Editing a helical minibinder against an ArnR1-like winged helix protein

The binder covers a mostly helical patch of its target, where tyrosines, threonines and aliphatic side chains lie beside positively charged lysine and arginines. The target is an ArnR1-like winged helix-turn-helix domain-containing protein from Sulfolobaceae.

Target sequence, possibly a single domain: MKVKFNKKKRTDYEIIYDILNALKDGPIPKTRLIYRAGLTYLTATRYIPYLEKQNLIKKEGDLYHITEKGEEVRKLLEVYKVKANEIKEIVSKLEKEIGPEEEL

Starting 91-residue minibinder: DEEIEEEIEELEDILDILLYILKFLHDIIDDYERYHNGQGNGENSEYGGLSEEEIELVKRMYDRAERIFHRVERVYHRLVEIEEELRRRQQ

Computed backbone of the complex, before any changes:
Amino acid sequence: MKVKFNKKKRTDYEIIYDILNALKDGPIPKTRLIYRAGLTYLTATRYIPYLEKQNLIKKEGDLYHITEKGEEVRKLLEVYKVKANEIKEIVSKLEKEIGPEEEL
Amino acid sequence: DEEIEEEIEELEDILDILLYILKFLHDIIDDYERYHNGQGNGENSEYGGLSEEEIELVKRMYDRAERIFHRVERVYHRLVEIEEELRRRQQ
């Protein structure tokens, strides 16, 4: 069995979606945003400032808010997530029938 | 140089542990409040049976953990600033 390098991590779009989705029901503190989005602290230090710079989220006082632009992006990413999961299911079925591509 | 990097990594681990604790405590509070805010005796309430005194203790533990998180985060950022300054001076 080969050990796969570069194990599957959430893509940038999945991480961005999880952050935006954590804010869909209203503003929350930074700590709650991080653990609702399932981020490590280090990952949060990369993505939260980036999303602020892109005006997808904003900090007002101690709470993070999703912006109108952020909500539009969140809805697009929700569609992307659904389609990405459909593709993963197709790949999983192929691997059951003919084996992983690496083992062929 | 390496000592500072190792301490930074240890603080990142501590911050992640604190985030896990915060999530755990908040999940208890959320479950309790859902049980008492109109669900009644839901079959899926693991913590709805806590007493008022017990849930208040959980809330205080959450607040304390959050204060500890912010203190550790402050130390973490100070160490990152020091590491960056040392790196600049070596160039």

The binder's first helix runs from target Leu42 and Tyr41, past Thr31, to Tyr35 and Arg32. Its second helix meets target Lys30, Thr31, Tyr35 and Tyr41. Each candidate is made from the best design so far, the incumbent, and compared with it. Every structure and binding verdict here is computed, not measured.

The first candidate, H77Y, is predicted to bind on par with the incumbent. His77, on the binder's second helix, hydrogen-bonds to target Tyr41. Tyrosine keeps that bond and adds one to target Lys30, but the addition brings no evident benefit, and the starting design stays.

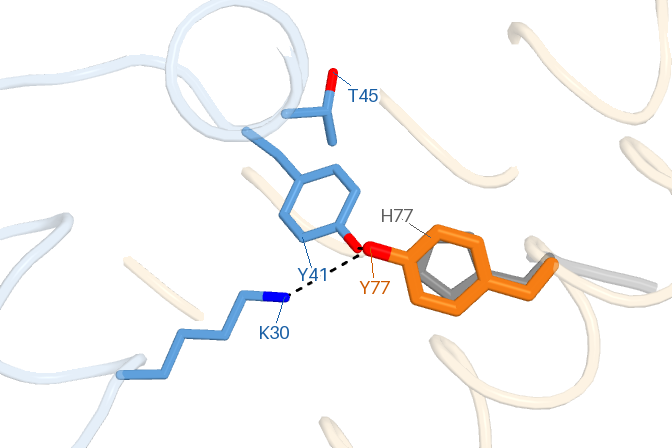
H77Y near target Lys30, Tyr41 and Thr45, with the old side chain gray, the new one orange and target residues blue. In every panel, a dashed line is a polar contact in that particular model; a bond that most other predictions lack is treated as absent in the text.

K23A is evaluated next, and the prediction is strongly favorable. Both lysine and alanine at this first-helix position rest against target Tyr35. Alanine plausibly keeps that contact while removing a long, positive side chain near target Arg32 and Arg36. This candidate becomes the incumbent.

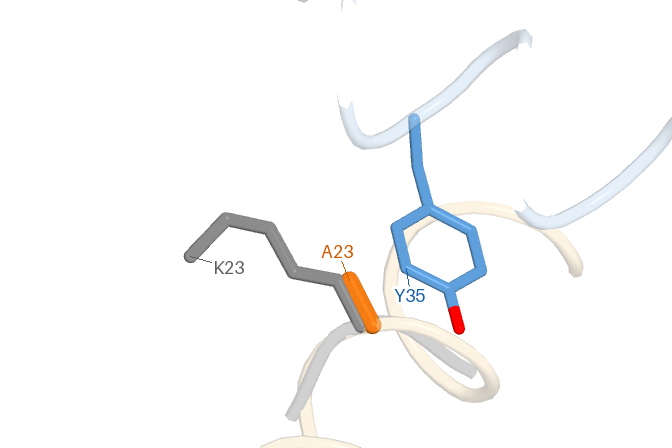
K23A beside target Tyr35.

Given D16S and L19T together, expected binding is greatly diminished, and the binder cannot be placed reliably. In the incumbent's first helix, Asp16 touches target Thr40 and hydrogen-bonds to the Tyr41 backbone, while Leu19 nestles among target Thr31, Ile34 and Tyr41. Either smaller replacement could be responsible.

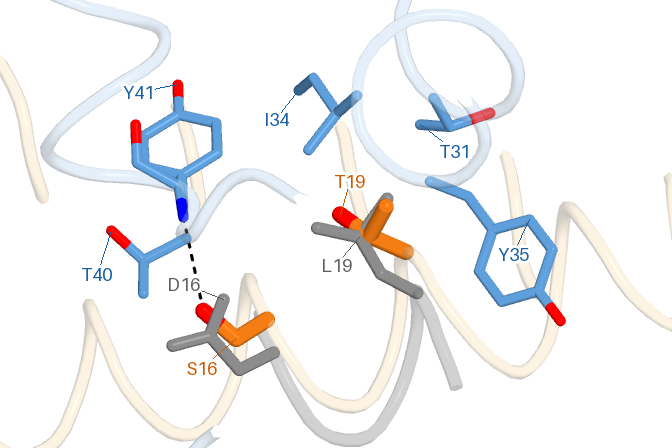
D16S and L19T with target Thr31, Ile34, Tyr35, Thr40 and Tyr41.

With L19N alone, predicted binding deteriorates sharply relative to the incumbent. No dependable bound arrangement emerges. Asparagine is close to leucine in size but polar, which suggests that the site between target Thr31, Ile34 and Tyr41 needs a nonpolar occupant.

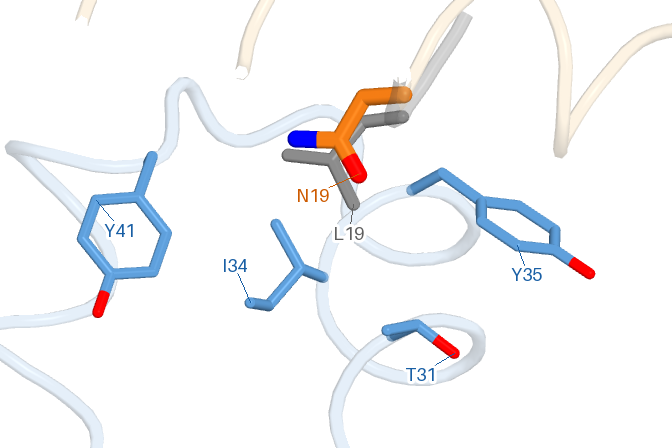
L19N laid onto the incumbent's pose, near target Thr31, Ile34, Tyr35 and Tyr41.

As for the candidate with L15M and F69T, it is predicted to bind far worse, and its placement is uncertain. Binder Leu15 and Phe69 normally meet target Tyr41 from separate helices, with Phe69 also covering target Thr31. Losing the aromatic ring is a plausible cause, although methionine may contribute.

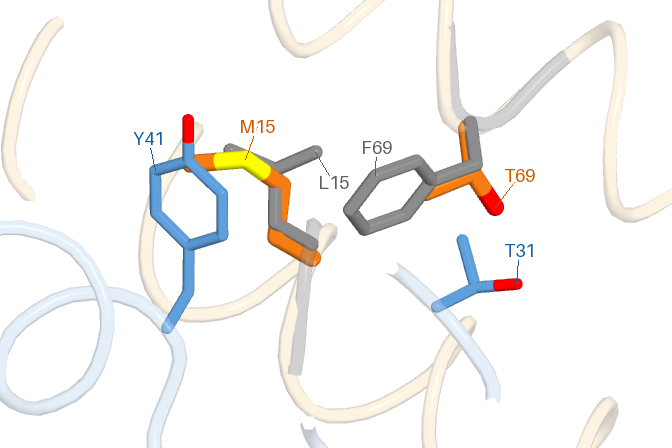
L15M and F69T laid onto the incumbent's pose, near target Thr31 and Tyr41.

L22A gives a binder predicted to be looser than the incumbent. Leu22, on the first helix, leans on target Thr31 and Tyr35, whereas alanine holds no consistent contact. Binder His26 gains a hydrogen bond to target Arg32, but target Tyr35 loses its packing with His26 and its hydrogen bond with binder Tyr62. Leucine's bulk seems to steady its neighbors.

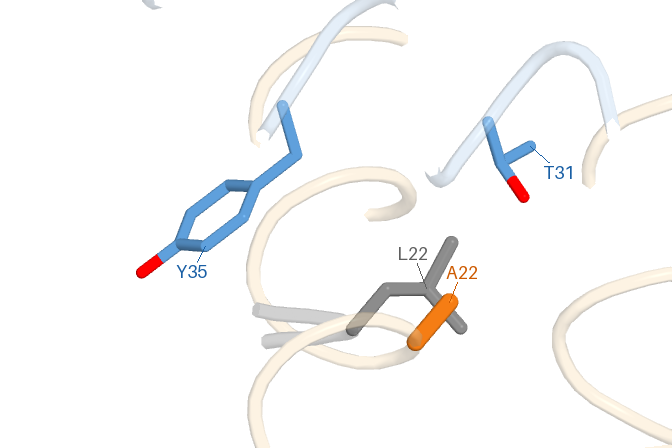
L22A beside target Thr31 and Tyr35.

D16H and E73L are evaluated together, and the computed call is strongly unfavorable, with no trustworthy pose. Glu73, on the binder's second helix, forms a salt bridge with target Lys30 and both touches and hydrogen-bonds to Tyr41. Leucine can make neither polar interaction, and histidine may separately disrupt Asp16's bond to the target backbone.

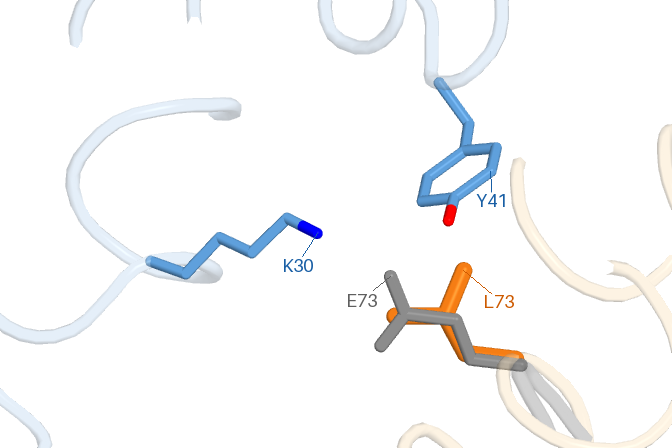
E73L laid onto the incumbent's pose, near target Lys30 and Tyr41.

Given D16V with A23M, binding is expected to be much weaker, and the complex is poorly defined. Valine's side chain cannot hydrogen-bond to the target Tyr41 backbone as aspartate does, while methionine restores bulk where alanine meets target Tyr35. Their effects cannot be separated.

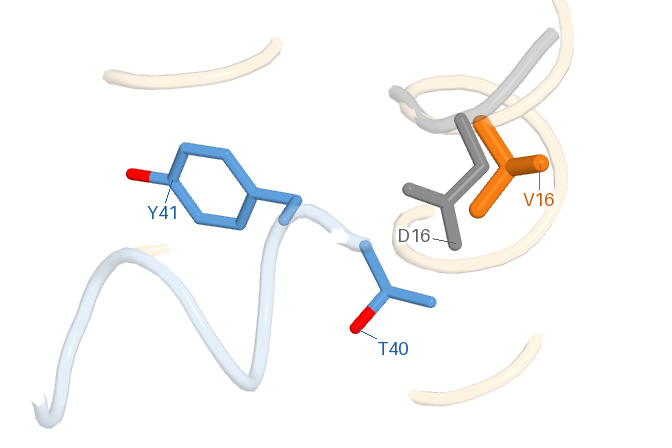
D16V laid onto the incumbent's pose, near target Thr40 and Tyr41.

For E12V with N44E, predicted binding improves on the incumbent. Binder position 12, on the first helix, touches target Leu42 before and after, and nonpolar valine may suit that leucine better than glutamate does. Loop position 44 has no persistent target contact either way, though its new charge could matter at a distance. Both edits are carried forward.

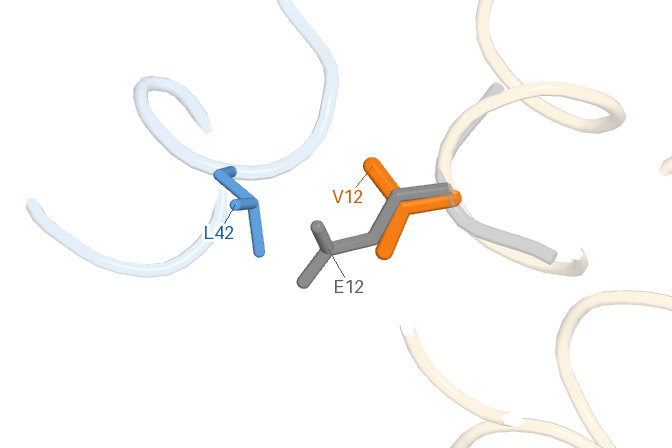
E12V beside target Leu42.

Now take A23G with H26D: this candidate is predicted to bind better. On the first helix, His26 lies against target Arg32 and Tyr35. Aspartate instead forms salt bridges with Arg32 and Arg36, hydrogen-bonds to Tyr35, and presses against Tyr35 and Arg36. Binder Asp27 also gains a bridge to Arg36, while Gly23 only grazes Tyr35 and Arg36. Charge pairing is a likely explanation, perhaps helped by the room glycine leaves. Both edits join the incumbent.

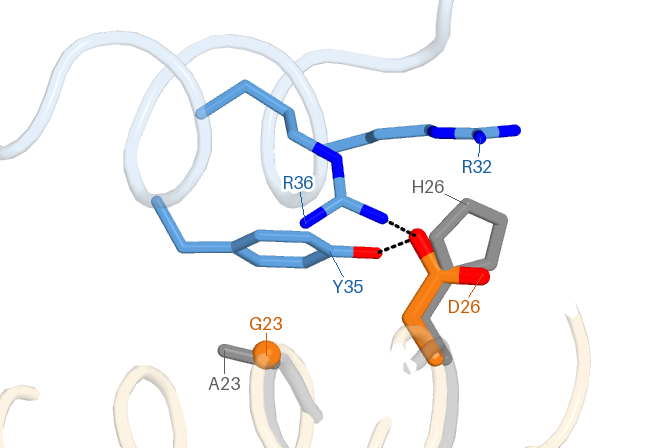
A23G and H26D with target Arg32, Tyr35 and Arg36.

G23W with Y62L leaves the modelled binder looser than the incumbent. Tryptophan settles against target Tyr35, but leucine, on the second helix, gives up Tyr62's hydrogen bond to it and hardly reaches it. Binder Leu19 loses target Thr31, Asp26 its bridge to Arg32, and Asp27 its bridge to Arg36. Crowding, the missing hydrogen bond or both may unsettle the interface.

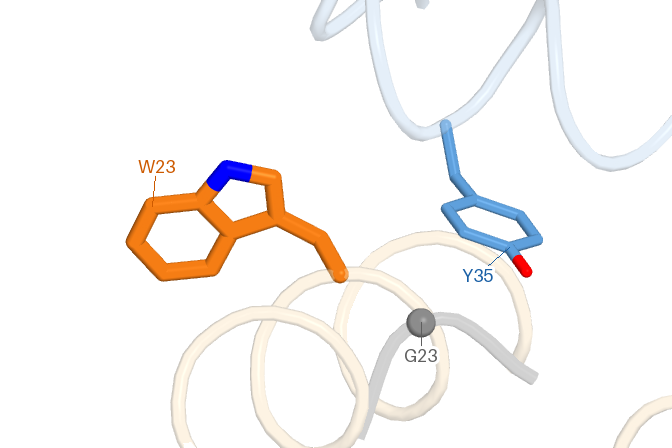
G23W beside target Tyr35.

When D26E is evaluated, the prediction is unfavorable. Glutamate still bridges target Arg32 and Arg36, but aspartate's hydrogen bond and packing with Tyr35 disappear, as does the bridge from binder Asp27 to Arg36. Since the charge is unchanged, side-chain length appears to matter here.

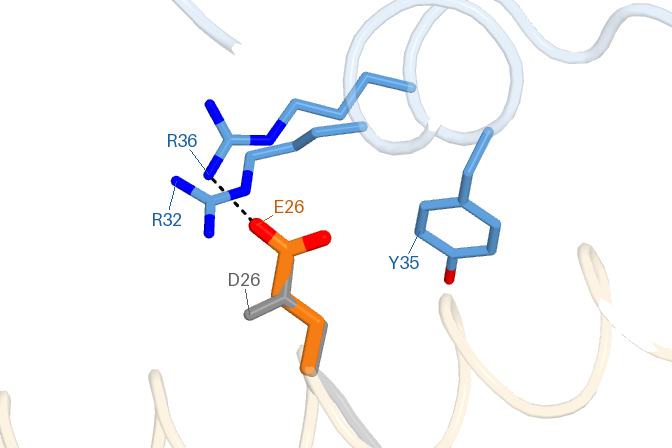
D26E with target Arg32, Tyr35 and Arg36.

Given E66L and E73Q, expected binding falls steeply, with no convincing placement. On the binder's second helix, leucine cannot reproduce Glu66's hydrogen bond to target Thr31, and glutamine lacks the charge that pairs Glu73 with target Lys30. Either loss might explain the result.

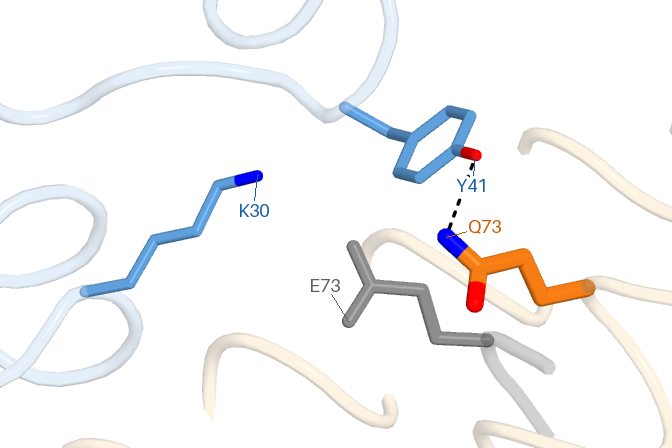
E73Q beside target Lys30 and Tyr41.

With G23D and D27G, predicted binding remains about level with the incumbent. Binder Asp23 makes fuller contact with target Tyr35, while Gly27 surrenders the salt bridge to target Arg36. The changes could cancel, or each could matter little. Neither is kept.

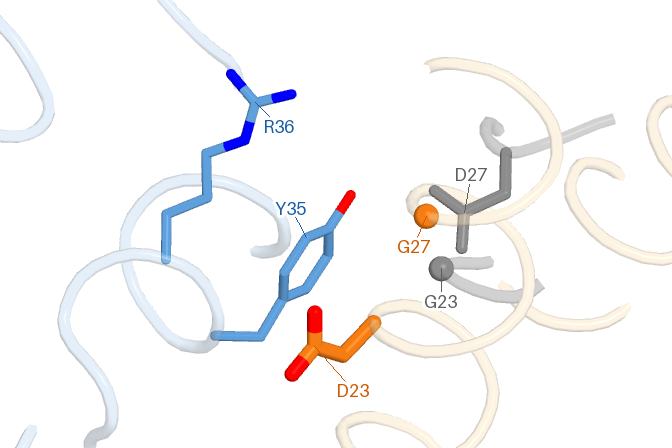
G23D and D27G with target Tyr35 and Arg36.

As for D16N with H77N, the candidate is predicted to bind about the same, so the incumbent stays. Asn16 preserves the contact with target Thr40 and the bond to the Tyr41 backbone, suggesting that shape and hydrogen bonding count for more here than charge. Binder position 77 by now only brushes Tyr41, with either side chain.

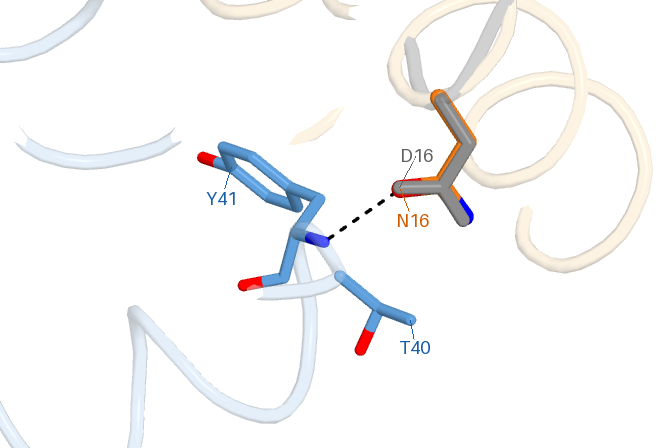
D16N beside target Thr40 and Tyr41.

G23D alone is computed to be on par with the incumbent and is not retained. Aspartate again sits against target Tyr35, and binder Asp27 loses its bridge to target Arg36. Together with the earlier pair, this suggests that Asp27 is dispensable, at least when Asp23 is present.

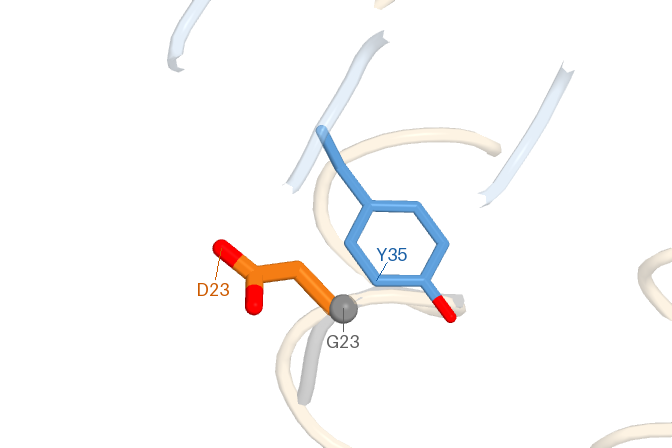
G23D beside target Tyr35.

L19T with D26T is evaluated, and the predicted effect is strongly unfavorable. Binder Thr19 keeps target Ile34 but exchanges Thr31 and Tyr41 for Tyr35, while Thr26 touches target Arg32 without any salt bridge. Binder Tyr20 and Asp27 pick up Tyr35, but Leu22 loses its packing there, Tyr62 its hydrogen bond, and Glu66 its bond to Thr31. The pair appears to shift the interface into a poorer fit.

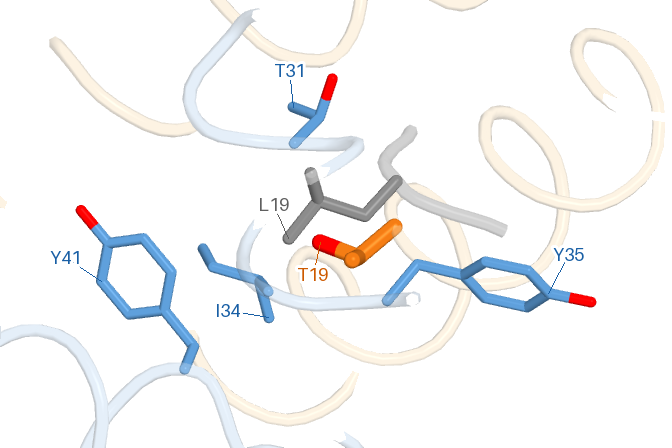
L19T with target Thr31, Ile34, Tyr35 and Tyr41.

Given D16L and G23Y, expected binding is greatly diminished, and no pose is credible. Leucine removes the side-chain hydrogen bond to the target Tyr41 backbone, and tyrosine may crowd the space glycine leaves beside target Tyr35 and Arg36. Neither edit can be blamed alone.

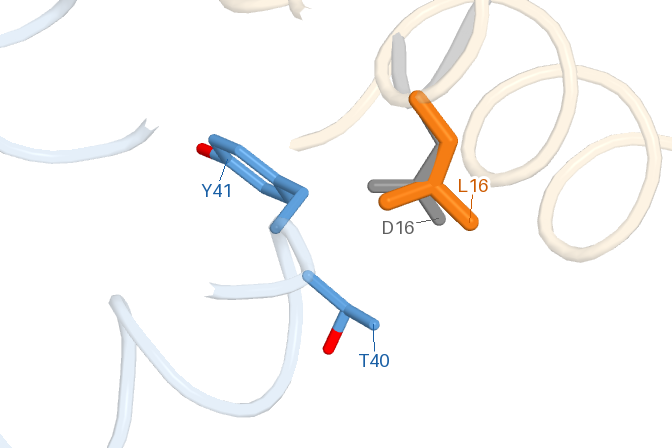
D16L laid onto the incumbent's pose, near target Thr40 and Tyr41.

The best design overall carries E12V, K23G (by way of alanine), H26D and N44E. It is predicted to bind far better than the start, with a confidently modelled interface in which binder Asp30 also bridges target Arg32 and Arg36.

Final sequence: DEEIEEEIEELVDILDILLYILGFLDDIIDDYERYHNGQGNGEESEYGGLSEEEIELVKRMYDRAERIFHRVERVYHRLVEIEEELRRRQQ

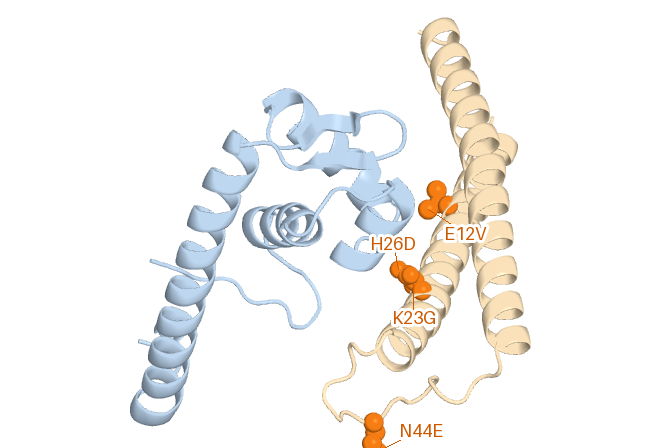
The final complex, with the target pale blue, the binder pale orange and side chains that differ from the start as orange spheres.

Against this target, the predictions favor a nonpolar center bordered by acidic and hydrogen-bonding groups. Binder Leu19 and Leu22 together cover target Thr31, Ile34, Tyr35 and Tyr41, and single edits argue against making the first polar or the second small. Leu15, Phe69 and Tyr76 surround target Tyr41, Val12 meets Leu42, and Tyr62, Glu66 and Glu73 supply polar partners for target Tyr35, Thr31 and Lys30. These look worth keeping, though none is tested alone.

Near target Arg32 and Arg36, the predictions favor aspartate over the longer glutamate at binder position 26, and alanine, glycine or aspartate at 23. Lysine there is best avoided, and bulky residues are suspect, though tried only in pairs. Position 16 appears to want aspartate or asparagine for the target Tyr41 backbone, since every pair containing another replacement fares far worse. Positions 27 and 77 seem more forgiving.